The binder covers the end of a helix and the loop that follows it on a DksA C4-type domain-containing protein from Bacillaceae. The surface mixes aliphatic side chains with charged ones.

Target sequence: MYESIRHELLVMRDELKQSLYRNTASTNPQVRQYIQDDLDDVERALLKLEIGVFGVDESTGAQIPYHKLSALPTARTEEEIMYH

The starting design is a 125-residue nanobody, numbered sequentially along its chain: EVQLQASGGGFVQPGGSLRLSCAASGYTIGDFNMGWFRQAPGKEREFVSAISDSSGSTTYYADSVKGRFTISRDNSKNTVYLQMNSLRAEDTATYYCAPGVGRRAIGRVEAYNYWGQGTQVTVSS

Here is the predicted structure of the unmutated complex.
Amino acid sequence: MYESIRHELLVMRDELKQSLYRNTASTNPQVRQYIQDDLDDVERALLKLEIGVFGVDESTGAQIPYHKLSALPTARTEEEIMYH
Amino acid sequence: EVQLQASGGGFVQPGGSLRLSCAASGYTIGDFNMGWFRQAPGKEREFVSAISDSSGSTTYYADSVKGRFTISRDNSKNTVYLQMNSLRAEDTATYYCAPGVGRRAIGRVEAYNYWGQGTQVTVSS
């Protein structure tokens, strides 16, 4: 059950949407792209929760341990989390 | 909300052909792997074919359908297709599509957890 992680992802999504709104076309395009990339990652994680594949390593297909997912819920692979 | 609609089933004679479609809404079809599975009455759901997400180009087939079935994706219609040729009585089943993740698990039923409605394929006896 990933209820706590889902709530955190929803909060992150709302914050990123607000940040993107405040950073219009007159803002540094690279900064806008970083915000959009993060939002895309959060929305992908939320979709994985909806289709029941959250926490699965996208390379190996193995289950990622909860404590690693809690630390970086947008990770696609367990290896990504080892560097945080 | 994610929704998947499998369609294109029907009644066909042995040796005939059908093309199944799996139309998705609520997400972009190329973001995840897409698998086709089938289930006959009293049997377990079994893997038929899969196509990787858009970052890859790998297709995969169960041995029983290899050479007869072809999976494809049309991103402009947000749809995955299964072209079924040389159909046999053993292909009679309800066919389902589902999104999944895991490149090395693409042909494993355990990698799929969100099932759309199925479409019935009946090959005459």

All structures and binding outcomes described here are computed, and none is measured.

On the target, the helix presents Arg44, Leu47, Lys48, Glu50 and Ile51, and the loop runs on from Gly52 to Gly61. The nanobody meets the helix mainly through framework residue Val2 and CDR1, while CDR3 lies across Ile51 and the loop.

## Step 1: position 105

With Ala105Ser in CDR3, predicted affinity increases, and the variant becomes the current lead. The alanine only grazes target Gly61, and the more polar serine makes no lasting contact, so the contacts do not explain the gain.

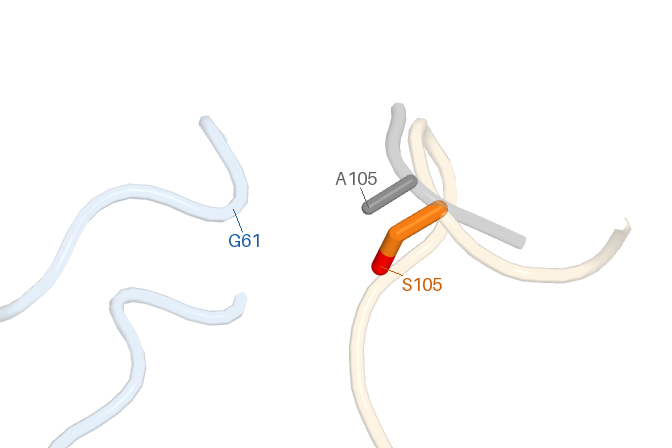
Ala105Ser beside target Gly61, with the old side chain gray, the new one orange and target residues blue. Only one of the repeated predictions is pictured each time, with dashes for its possible hydrogen bonds; a bond that most other predictions lack is treated as absent in the text.

## Step 2: positions 32 and 102

Phe32Ile and Gly102Pro together make predicted affinity fall sharply, and are discarded. No reliable binding mode remains. In the lead, CDR1's Phe32 rests against target Arg44, Leu47, Lys48 and Ile51, while Gly102 brushes Glu58. Isoleucine may cover less of the helix, and proline may overconstrain CDR3; either could be responsible.

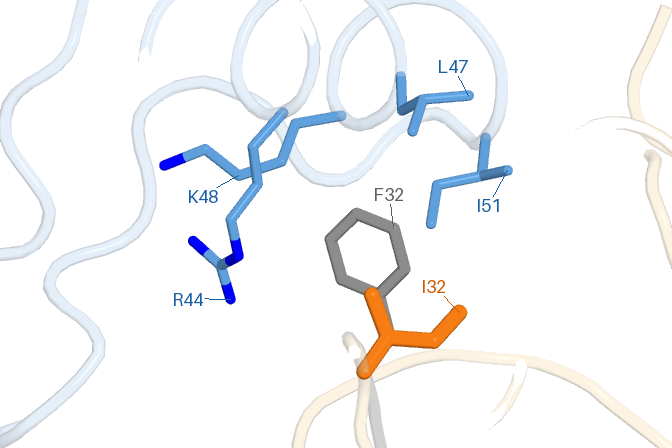
Phe32Ile overlaid on the earlier pose, with target Arg44, Leu47, Lys48 and Ile51.

## Step 3: positions 102, 111 and 114

Combining Gly102Pro, Ala111Ser and Tyr114Asp in CDR3 is predicted to weaken binding greatly, so the lead stands. The variant cannot be placed with confidence. Ala111 only skims target Val53, but Tyr114 lies against Ile51, a hydrophobic partner poorly suited to aspartate. The recurring proline is also a suspect.

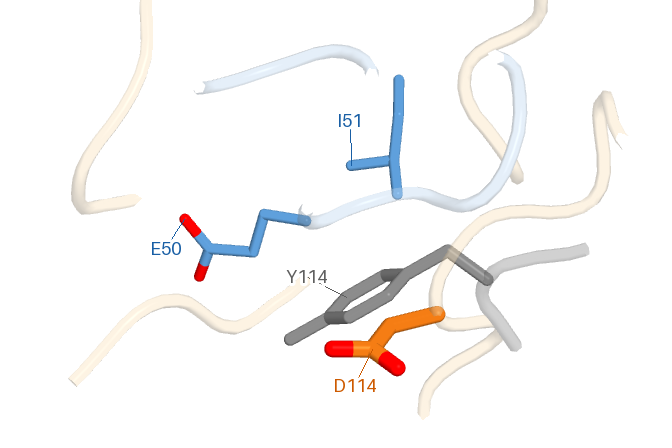
Tyr114Asp overlaid on the earlier pose, with target Glu50 and Ile51.

## Step 4: positions 57 and 114

The modelled interface improves with Ser57Gly and Tyr114His, and both are carried forward. Position 57, in CDR2, has no persistent target contact before or after. Histidine takes over the tyrosine's packing against target Ile51, suggesting that a smaller ring suffices. Neither mutation can be credited alone.

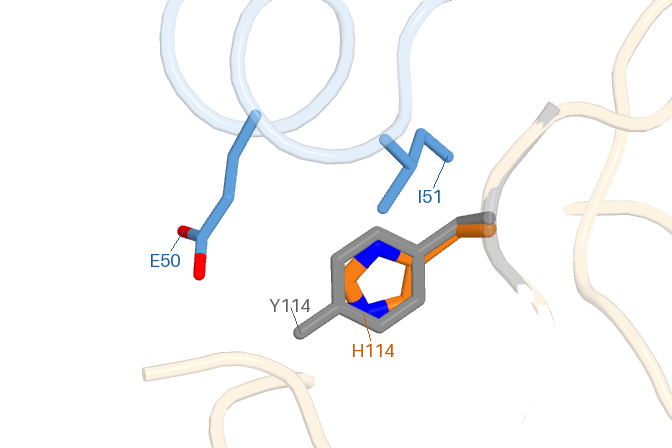
Tyr114His with target Glu50 and Ile51.

## Step 5: position 55

Ser55Asn leaves predicted affinity essentially unchanged and is not retained. Neither small polar side chain engages the target steadily from this CDR2 position.

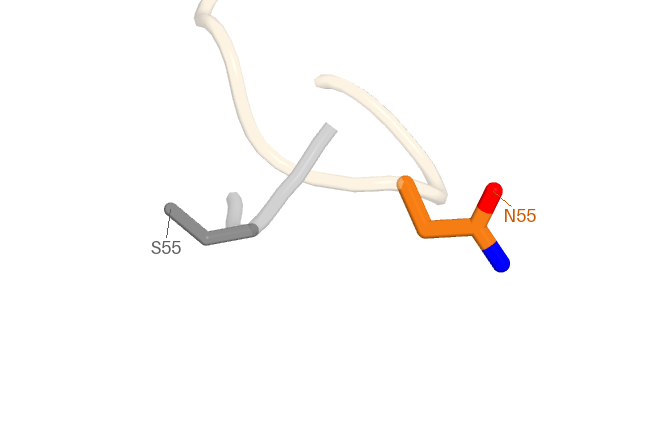
Ser55Asn, with the old binder overlaid on the new pose and no target residue near enough to draw.

## Step 6: position 100

Gly100Glu is predicted to bind far more weakly and is dropped. The CDR3 glycine lightly touches target Val53, whereas the variant has no dependable pose. A charged side chain may not fit beside the valine, or the loop may need glycine's backbone freedom.

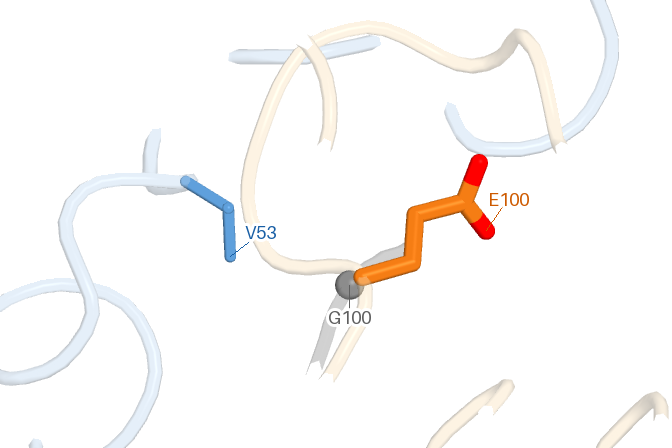
Gly100Glu overlaid on the earlier pose, with target Val53.

## Step 7: positions 26, 113 and 114

With Gly26Leu, Asn113Phe and His114Arg, the modelled interface deteriorates severely, and the lead is unchanged. The binder's placement becomes uncertain. In the lead, Gly26 grazes target Leu47, and Asn113 packs against Gly52 and hydrogen-bonds to its backbone. Phenylalanine cannot make that side-chain bond, and arginine removes the ring beside Ile51, but their effects cannot be separated.

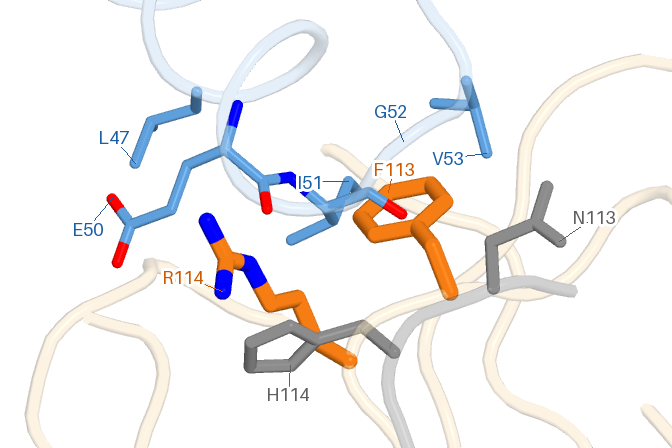
Asn113Phe and His114Arg overlaid on the earlier pose, with target Leu47, Glu50, Ile51, Gly52 and Val53.

## Step 8: position 114

Predicted affinity decreases steeply with His114Gln, which is rejected. This single mutation is enough to leave the pose unresolved. Since tyrosine and histidine both pack against target Ile51, a flat aromatic ring probably offers support that flexible, polar glutamine lacks.

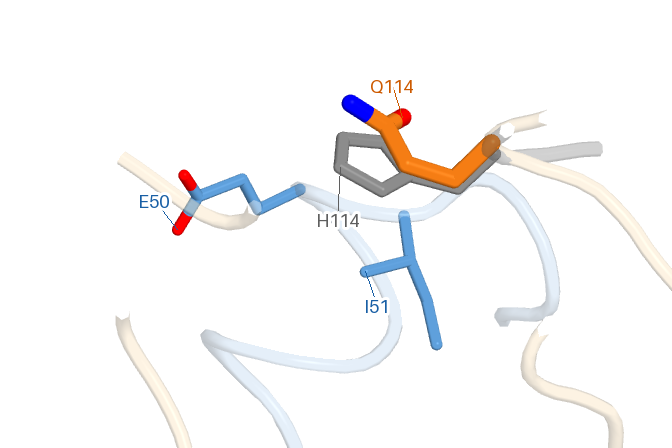
His114Gln with target Glu50 and Ile51.

## Step 9: positions 53, 57 and 114

Asp53Ser, Gly57Ser and His114Tyr bring a large fall in predicted affinity and are set aside. No trustworthy pose emerges. The latter two mutations merely undo step 4, restoring a design that had a defined interface, which implicates Asp53Ser. In the lead, this CDR2 aspartate forms a salt bridge with target Arg76, which may outweigh its proximity to the like-charged Glu58.

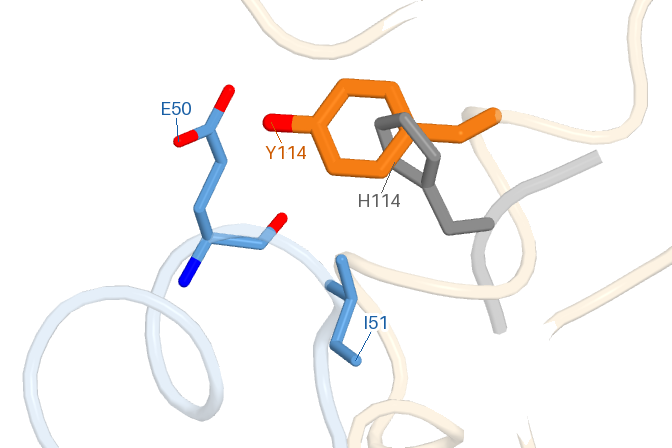
His114Tyr overlaid on the earlier pose, with target Glu50 and Ile51.

## Step 10: positions 99 and 113

The pair Pro99Gly and Asn113Asp is predicted to weaken binding drastically, and the lead holds. The variant lacks a well-defined placement. Glycine removes the proline ring that rests on target Ile51 and may loosen CDR3, while aspartate lacks the amide donor that asparagine can offer the Gly52 backbone. Either change could contribute.

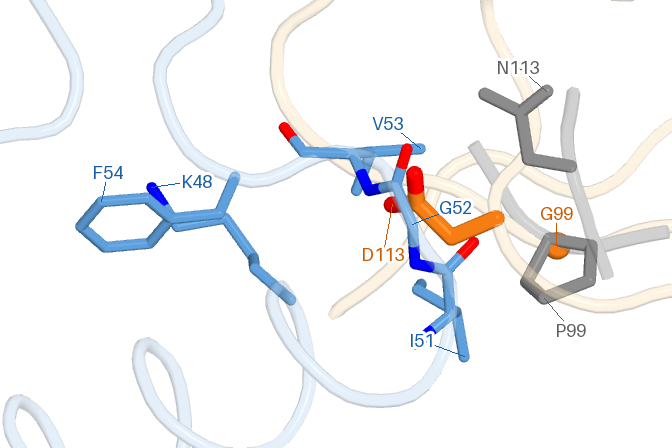
Pro99Gly and Asn113Asp overlaid on the earlier pose, with target Lys48 and Ile51 through Phe54.

## Step 11: positions 26 and 104

Gly26Thr with Arg104Ile is predicted to bind much more weakly, and neither is kept. The complex can no longer be modelled reliably. In the lead, Gly26 just reaches target Leu47, and Arg104 just reaches Ser59 and Thr60. Such light contacts explain little, although both replacements are beta-branched and might distort their loops.

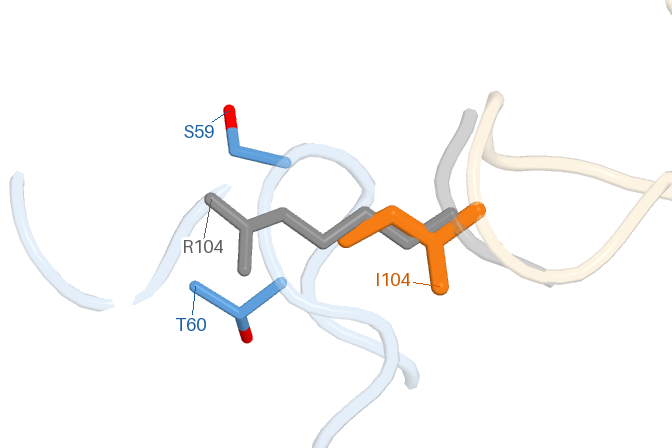
Arg104Ile with target Ser59 and Thr60.

## Step 12: positions 26 and 27

Gly26Leu and Tyr27His in CDR1 cause the modelled interface to deteriorate markedly, and are abandoned. Leu26 gains packing against target Leu47, but His27 loses the tyrosine's contact with that same residue. The new leucine contact apparently cannot substitute for the large ring.

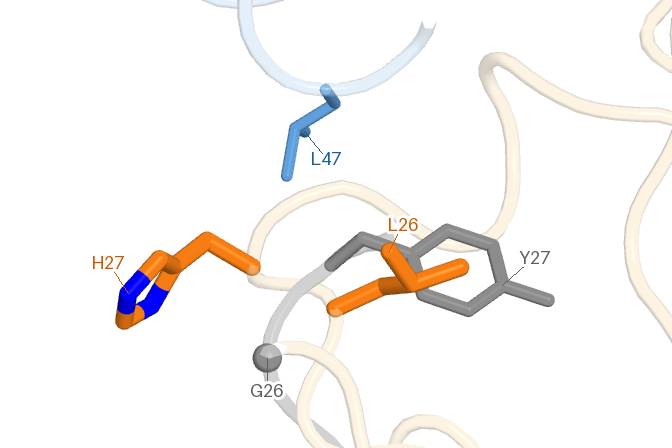
Gly26Leu and Tyr27His with target Leu47.

## Step 13: positions 53, 55 and 113

Predicted affinity falls heavily with Asp53Lys, Ser55Glu and Asn113Arg, leaving the lead in place. No convincing pose is found. Lysine reverses the charge that pairs with target Arg76, a plausible cause. However, the variant also replaces the asparagine bonded to Gly52 and adds a charge at the non-contacting position 55.

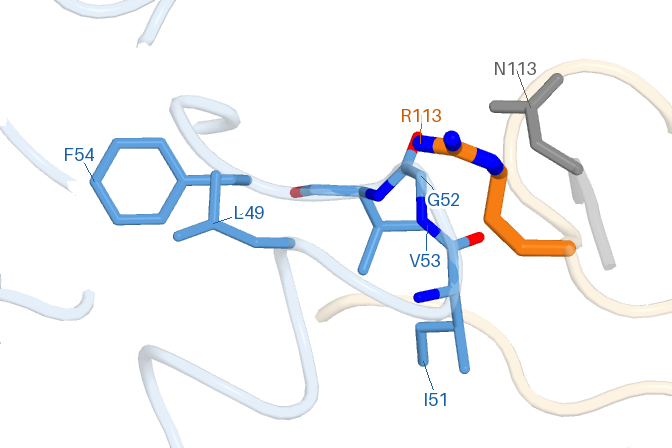
Asn113Arg overlaid on the earlier pose, with target Leu49 and Ile51 through Phe54.

## Step 14: positions 113 and 114

Asn113Tyr and His114Tyr decrease predicted affinity greatly and are not adopted. The binding mode is again indeterminate. Tyr114 packs against target Ile51 in earlier leads, so suspicion falls more on Tyr113, whose ring may crowd the backbone at Gly52.

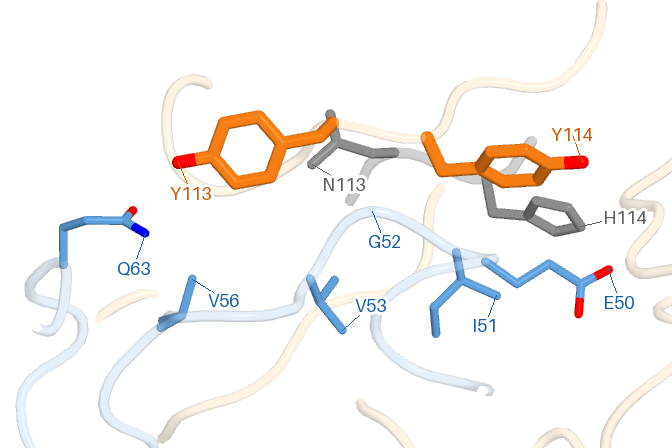
Asn113Tyr and His114Tyr with target Glu50 through Val53, Val56 and Gln63.

## Step 15: positions 53, 101 and 102

The modelled interface deteriorates badly with Asp53Ser, Val101Ile and Gly102Asp, so all are discarded. The variant has no credible placement. Val101 nestles among target Lys48, Val53, Val56 and Glu58, where isoleucine may be too large. Asp102 could repel Glu58, and Ser53 forfeits the Arg76 salt bridge, leaving several possible causes.

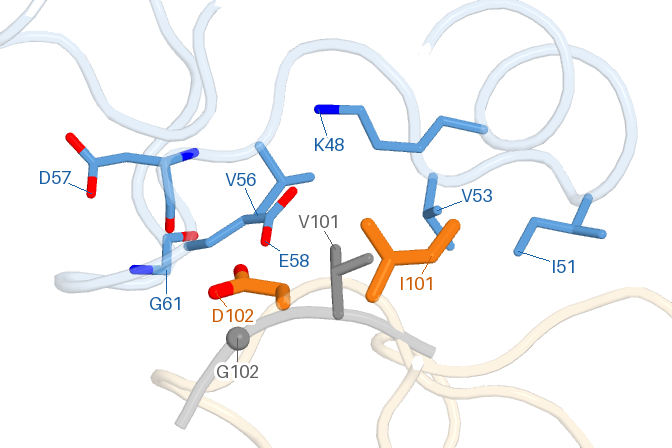
Val101Ile and Gly102Asp overlaid on the earlier pose, with target residues including Lys48, Val53, Val56 and Glu58.

## Step 16: position 27

Tyr27Arg is predicted to bind far more weakly and is rejected. Arginine fails to maintain the packing against target Leu47, and the pose shifts, separating binder Asp53 from target Glu58. Together with step 12, this suggests that tyrosine's broad ring helps anchor CDR1 on the helix.

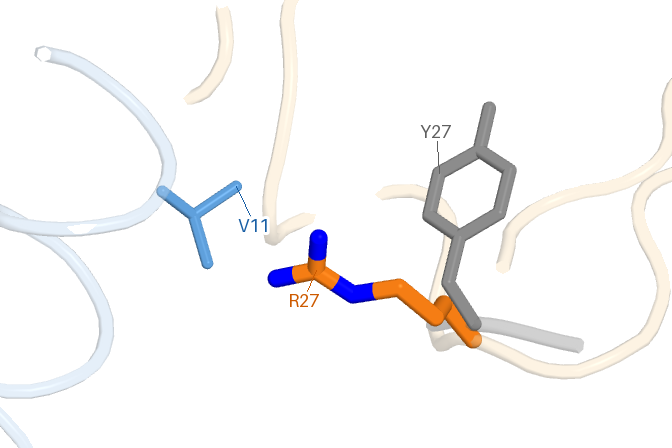
Tyr27Arg with target Val11, the old binder overlaid on the new pose.

## Step 17: positions 30, 103 and 113

With Gly30Ser, Arg103Glu and Asn113Lys, predicted affinity rises, giving a new lead. Position 30 in CDR1 makes no stable contact either way. Glu103 loses the arginine's backbone hydrogen bond to target Glu58 and only brushes it. Lys113 still packs against Gly52, but without the hydrogen bond. These contacts do not account for the gain, though they indicate that both bonds are dispensable in this combination.

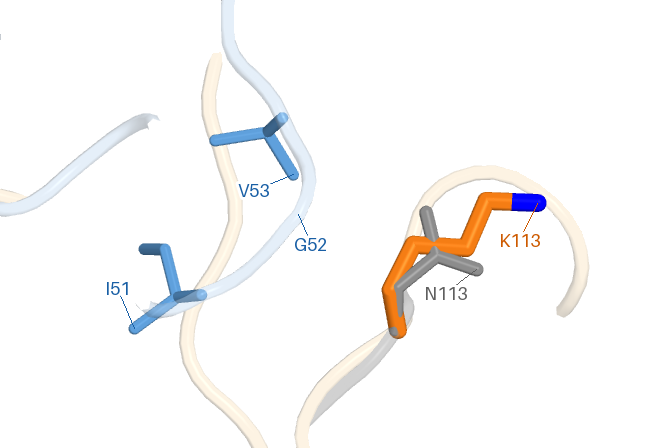
Asn113Lys with target Ile51, Gly52 and Val53.

## What the predictions favor

The best design carries Gly30Ser, Ser57Gly, Arg103Glu, Ala105Ser, Asn113Lys and Tyr114His. It has a confidently modelled interface and is predicted to bind much more tightly than the starting design.

Final sequence: EVQLQASGGGFVQPGGSLRLSCAASGYTISDFNMGWFRQAPGKEREFVSAISDSSGGTTYYADSVKGRFTISRDNSKNTVYLQMNSLRAEDTATYYCAPGVGERSIGRVEAYKHWGQGTQVTVSS

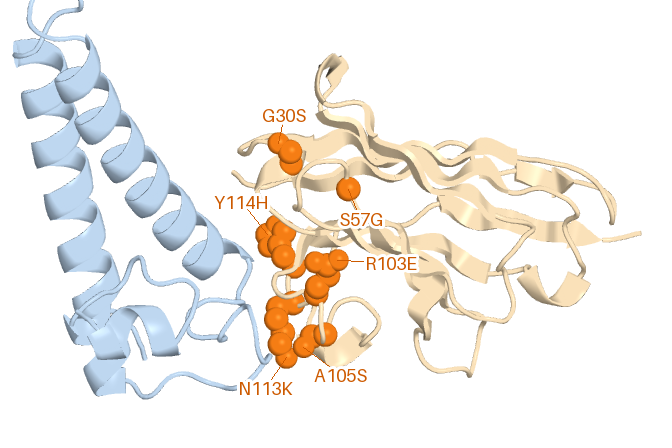
The final complex, with the target pale blue, the binder pale orange and side chains that differ from the start as orange spheres.

The predictions favor hydrophobic and aromatic cover over target Leu47 and Ile51. Binder Tyr27 packs against Leu47, Phe32 spans both, and Val2, Pro99 and His114 surround Ile51. The single mutations give the clearest guidance: keep tyrosine at 27, an aromatic ring at 114 and glycine at 100. Val101 supplies a compact nonpolar contact with the target loop, although it is never tested alone.

Around this core, the backbones of binder Glu1 and Val2 hydrogen-bond to target Glu50, and that of Asp31 to Arg44. An acidic side chain appears valuable at binder position 53, where aspartate pairs with target Arg76 earlier and Arg44 in the final model. Position 113 accommodates asparagine or lysine against Gly52.

The predictions argue against trading the rings at 27 and 114 for flexible polar side chains, placing glutamate at 100, or removing the charge at 53. With less certainty, because these changes occur only in combinations, they also disfavor replacing the glycines at 26 and 102 or introducing an aromatic ring at 113.